Student: The target is ribosome-binding factor A from the Parcubacteria group: MKERRRERLASFIREELPDFFKQEFDVLVNVLISILHIEITESGARTDVFVSVFPDDHKEQVAKALKMRENKAAHFLRSRLRSKYAPAVRFHVR

The starting antibody Fv, numbered sequentially along each chain, is: VH: QVQLVQSGAEVKKPGASVKVSCKASGYTFTDYNFVWVRQAPGQGLEWMGDLKVDPRKTFYSENFKGRVTMTRDTSTSTVYMELSSLRSEDTAVYYCARKGRTSTRVAHWGQGTLVTVSS VL: DIQMTQSPSSLSASVGDRVTITCQASQDILTFLSWYQQKPGKAPKLLIYYANSLEDGVPSRFSGSGSGQDYTLTISSLQPEDFATYYCLQSAKRPWTFGQGTKLEIK

Tutor: Every structure and every effect on binding here is a computed prediction, not a measurement.

Student: What does valine do in place of light-chain Thr31, which rests against target Met68?

Tutor: It is expected to help, and becomes the current lead. Valine keeps Met68 and adds target Lys64 and Ala65. Trading a hydroxyl for a methyl probably suits this greasy helical surface.

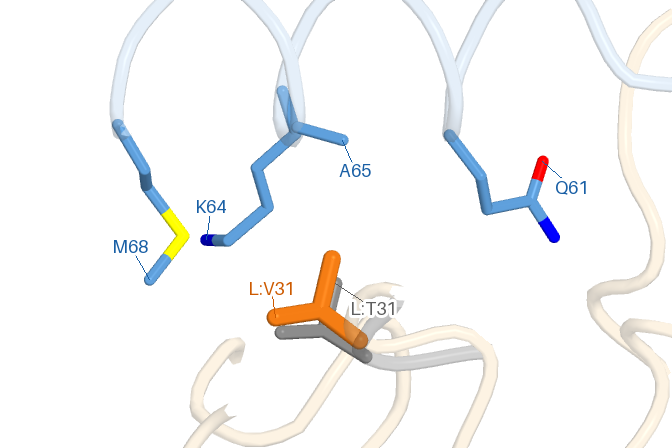
Valine (orange) in place of light-chain Thr31 (gray), with target Gln61, Lys64, Ala65 and Met68 (blue). These views use one predicted model apiece and draw its polar contacts as dashes; the text follows the consensus of the predictions, so the two can differ.

Student: And aspartate in place of light-chain Ser53, which grazes target Lys64?

Tutor: That candidate is superior by the score, so it carries forward. Aspartate forms a salt bridge with Lys64, and the charge pairing likely explains the gain.

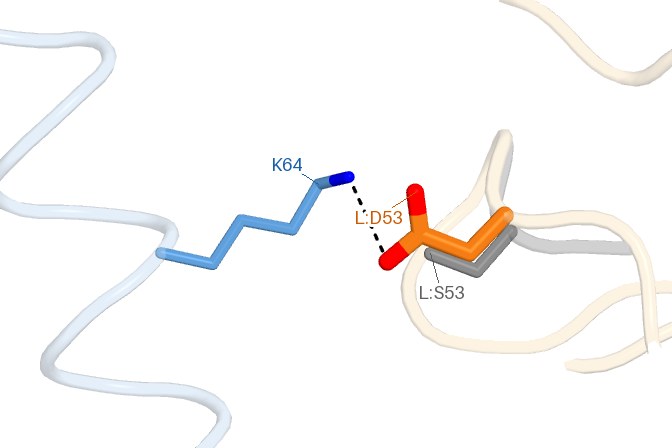
Aspartate in place of light-chain Ser53, with target Lys64.

Student: Light-chain Leu30 nestles against target Phe25, Val27 and Leu28. What about phenylalanine there?

Tutor: It is expected to hurt badly, so leucine stays. The complex cannot be modelled with confidence, leaving the cause uncertain, though a rigid ring may not fit.

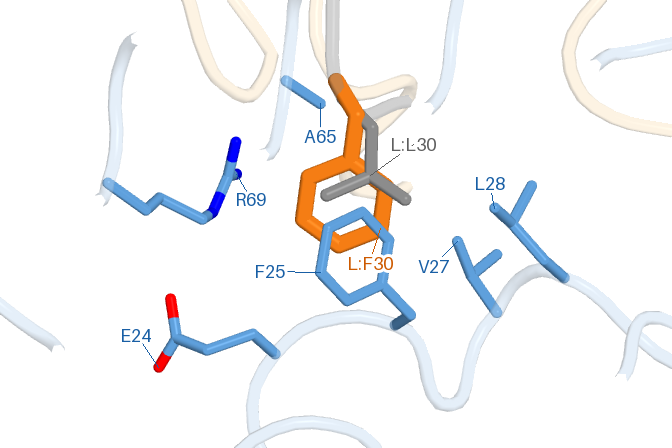
Phenylalanine in place of light-chain Leu30, with target Phe25, Val27 and Leu28.

Student: Heavy-chain Ser103 touches target Glu60 and shares a backbone hydrogen bond with target Asp57. How does glutamine fare in its place?

Tutor: It is inferior by the score and is dropped. Both contacts survive and a hydrogen bond to Glu60 appears, so they don't explain the setback. Perhaps a long, flexible side chain is costly to pin down.

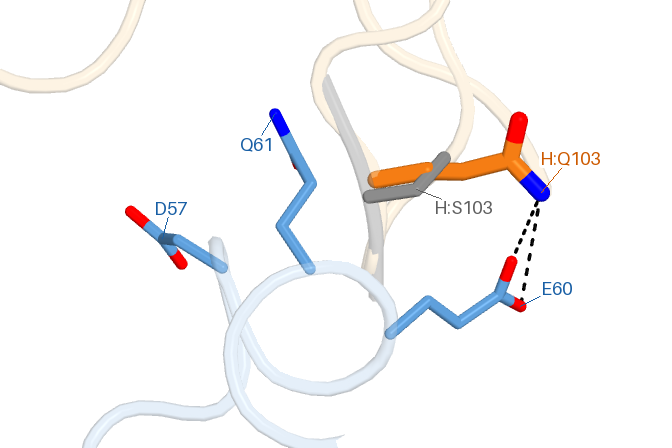
Glutamine in place of heavy-chain Ser103, with target Asp57, Glu60 and Gln61.

Student: What about methionine in place of light-chain Ala92, which lies against target Val27?

Tutor: The prediction hardly moves, and alanine remains. Methionine also reaches target Leu28, apparently without a net benefit.

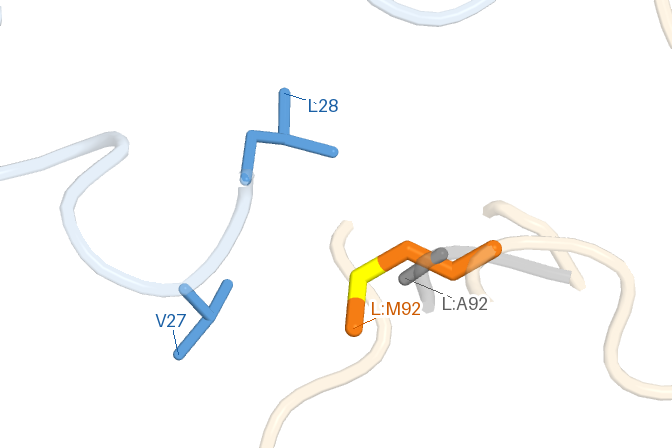
Methionine in place of light-chain Ala92, with target Val27 and Leu28.

Student: Suppose arginine goes in place of heavy-chain Ser103, which contacts target Asp57 and Glu60?

Tutor: Expect it to hurt; serine stays. Arginine touches Glu60 but forms no salt bridge. The backbone bond to Asp57 disappears, as does a hydrogen bond from heavy-chain Thr102 to Glu60, suggesting that bulk disturbs this loop.

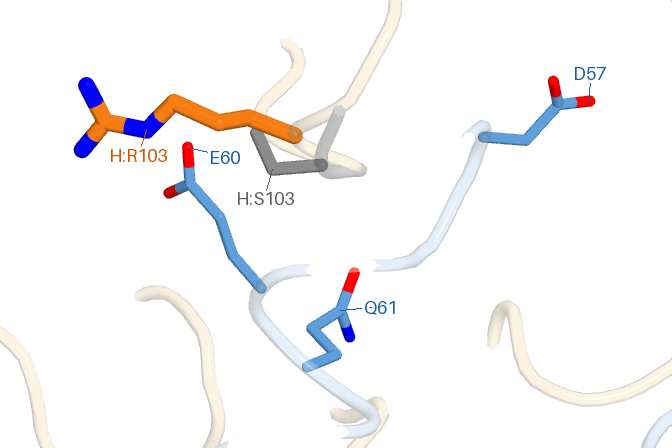
Arginine in place of heavy-chain Ser103, with target Asp57, Glu60 and Gln61.

Student: Heavy-chain Arg101 only brushes target Asp56 and Asp57. What happens with tyrosine there?

Tutor: The candidate is far inferior by the score and is set aside. Tyrosine makes equally faint contact, so the interface offers no clear explanation.

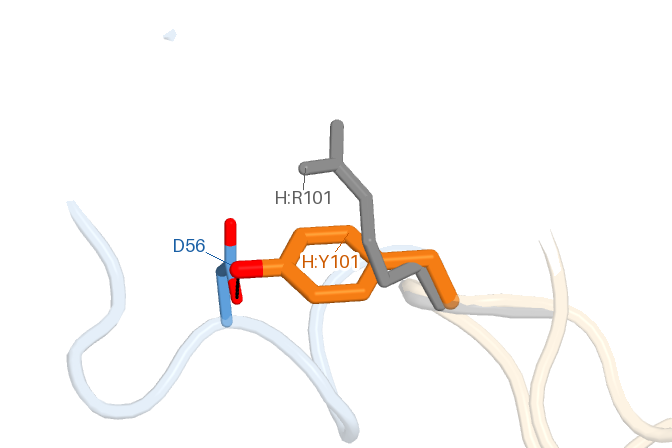
Tyrosine in place of heavy-chain Arg101, with target Asp56.

Student: And asparagine in place of light-chain Tyr50, which hydrogen-bonds to target Glu60 and presses on Glu60, Gln61 and Lys64?

Tutor: This is expected to help greatly, and becomes the current lead. Asparagine hydrogen-bonds to Gln61, keeps touching Lys64 and makes a backbone hydrogen bond with it. Heavy-chain Thr102 now leans on Glu60, and light-chain Val31 on Gln61. A compact polar group probably satisfies Gln61 while letting its neighbors settle in.

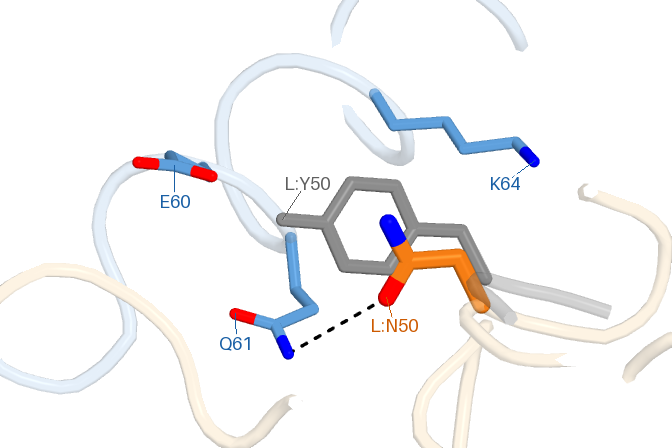
Asparagine in place of light-chain Tyr50, with target Glu60, Gln61 and Lys64.

Student: What if valine goes in place of that light-chain Asn50, with its bonds to target Gln61 and Lys64?

Tutor: By the score it is much inferior, so asparagine is kept. Valine touches both residues but hydrogen-bonds to neither, and the new Thr102 and Val31 contacts vanish. Small size alone seems insufficient.

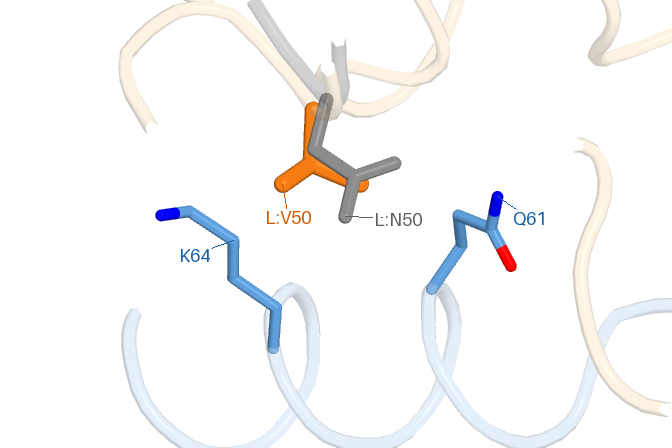
Valine in place of light-chain Asn50, with target Gln61 and Lys64.

Student: On the current lead, how does arginine do in place of heavy-chain Ser103, still contacting target Asp57 and Glu60?

Tutor: Here it is expected to hurt severely, and is rejected. The pose shifts, with arginine hydrogen-bonding to target His58 instead. Heavy-chain Lys52 loses its salt bridge to Asp57, and heavy-chain Thr102 its backbone bond to target Lys59. Again, the loop seems to lack room.

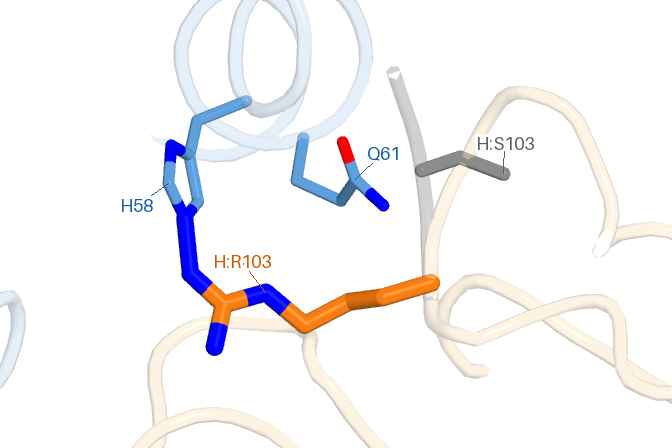
Arginine in place of heavy-chain Ser103, with target His58 and Gln61 and the old binder overlaid on the new pose.

Student: What about aspartate in place of light-chain Leu30, against target Phe25, Val27 and Leu28?

Tutor: Leucine is far superior by the score and stays. Aspartate finds a salt bridge with target Arg69 but abandons all three hydrophobic partners, while light-chain Lys93 loses target Val27 and Val29. One charge pair probably cannot repay that.

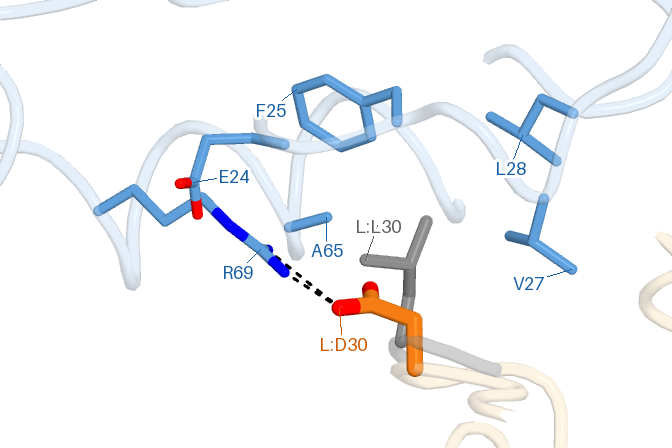
Aspartate in place of light-chain Leu30, with target Phe25, Val27, Leu28 and Arg69.

Student: And threonine in place of heavy-chain Ser103, next to target Asp57 and Glu60?

Tutor: It comes out about level, so serine remains. Threonine keeps both contacts and hydrogen-bonds to target Gln61, though heavy-chain Thr102 packs less against Glu60. It is presumably short enough to fit.

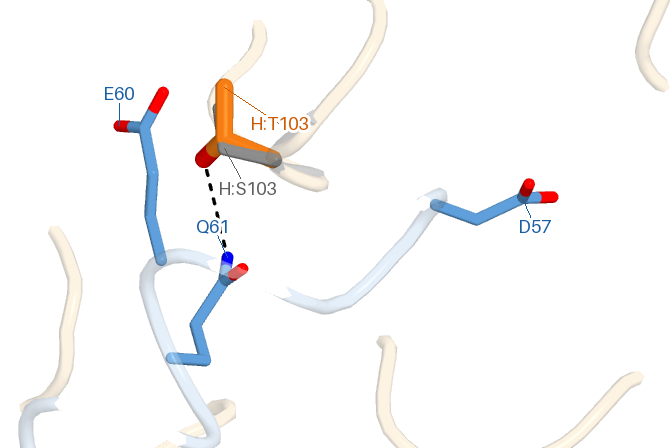
Threonine in place of heavy-chain Ser103, with target Asp57, Glu60 and Gln61.

Student: Light-chain Asn50 bonds to target Gln61 and Lys64. Does leucine in its place change things?

Tutor: It is expected to hurt a great deal, and is discarded. Leucine touches both and retains the backbone bond with Lys64, but loses the hydrogen bond to Gln61. Valine lacked that bond too, which points to the amide's importance.

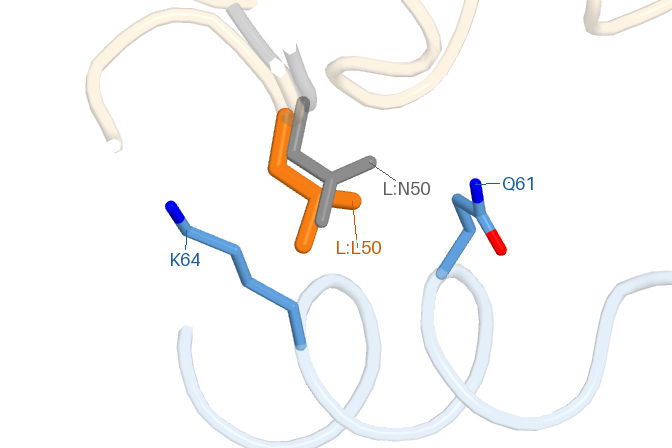
Leucine in place of light-chain Asn50, with target Gln61 and Lys64.

Student: What about aspartate in place of light-chain Ser91, which scarcely reaches target His58?

Tutor: That is far inferior by the score, and serine is retained. Aspartate gains no partner, while light-chain Arg94 loses its salt bridge to target Asp57. An unpaired negative charge may unsettle the surrounding loops.

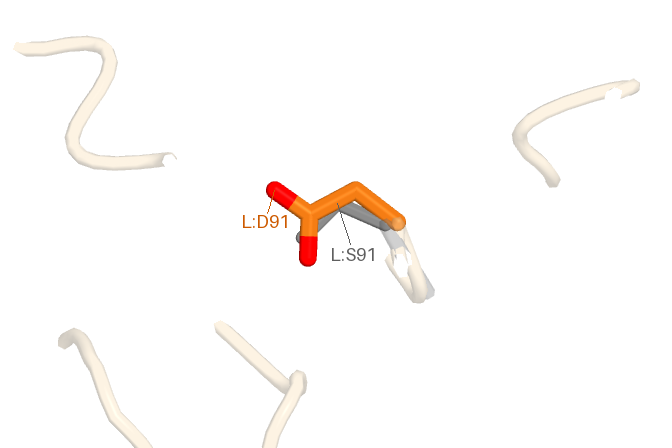
Aspartate in place of light-chain Ser91, with no target residue close enough to show.

Student: And serine in place of heavy-chain Arg101, at the fringe of target Asp56 and Asp57?

Tutor: Little change is expected, and the current lead stands. Serine barely reaches them either; heavy-chain Lys99 gains a salt bridge to Asp57, while heavy-chain Thr102 leaves Asp56. Arginine thus looks dispensable, so tyrosine's problem may have been its ring.

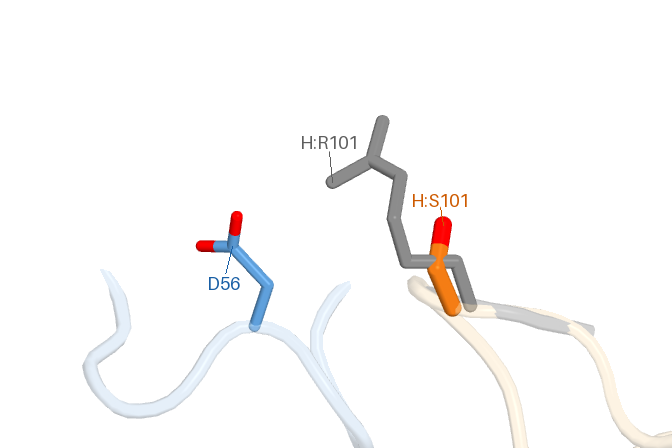
Serine in place of heavy-chain Arg101, with target Asp56.

Student: Light-chain Phe32 sits against target Leu28, His58 and Gln61. How does leucine do there?

Tutor: The mutation is expected to hurt sharply, so it is not kept. Leucine holds His58 and Gln61 but misses Leu28, and heavy-chain Thr104 loses a hydrogen bond to Gln61. The ring is probably needed to span all three.

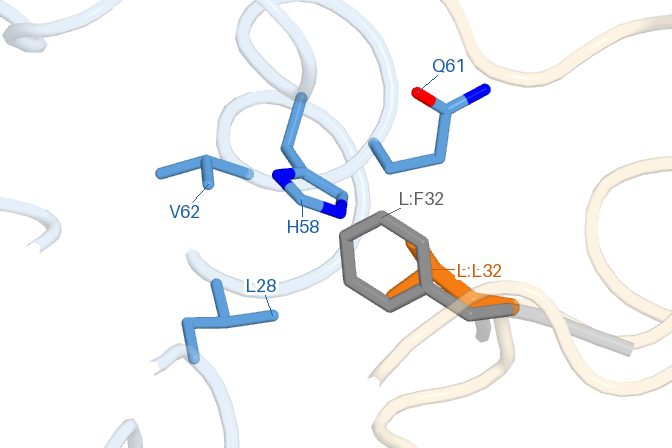
Leucine in place of light-chain Phe32, with target Leu28, His58 and Gln61.

Student: Which design is best overall?

Tutor: The one with light-chain Val31, Asn50 and Asp53, which is far superior to the start by the score and has a confidently predicted interface: VH: QVQLVQSGAEVKKPGASVKVSCKASGYTFTDYNFVWVRQAPGQGLEWMGDLKVDPRKTFYSENFKGRVTMTRDTSTSTVYMELSSLRSEDTAVYYCARKGRTSTRVAHWGQGTLVTVSS VL: DIQMTQSPSSLSASVGDRVTITCQASQDILVFLSWYQQKPGKAPKLLIYNANDLEDGVPSRFSGSGSGQDYTLTISSLQPEDFATYYCLQSAKRPWTFGQGTKLEIK

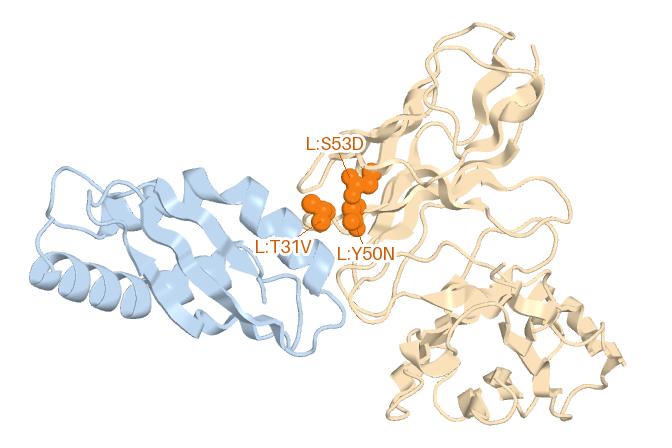
The final complex, target pale blue and binder pale orange, with the mutated side chains as orange spheres.

Student: So what does this target want from a binder?

Tutor: The predictions favor well-fitted hydrophobic side chains on the light chain: leucine at 30 against target Phe25, Val27 and Leu28, valine at 31 against Lys64 and Met68, and phenylalanine at 32 across Leu28, His58 and Gln61. They also favor a small amide at light-chain 50 for target Gln61, and an acid at light-chain 53 for target Lys64.

Heavy-chain residues 102 to 104 hydrogen-bond along the target from Asp57 to Gln61, with serine or threonine preferred at 103. Heavy-chain Lys52 and light-chain Arg94 supply positive charge to target Asp57.

The predictions argue against long side chains at heavy-chain 103 and tyrosine at heavy-chain 101. On the light chain, they disfavor phenylalanine or aspartate at 30, leucine at 32, aspartate at 91, and bulky or nonpolar residues at 50.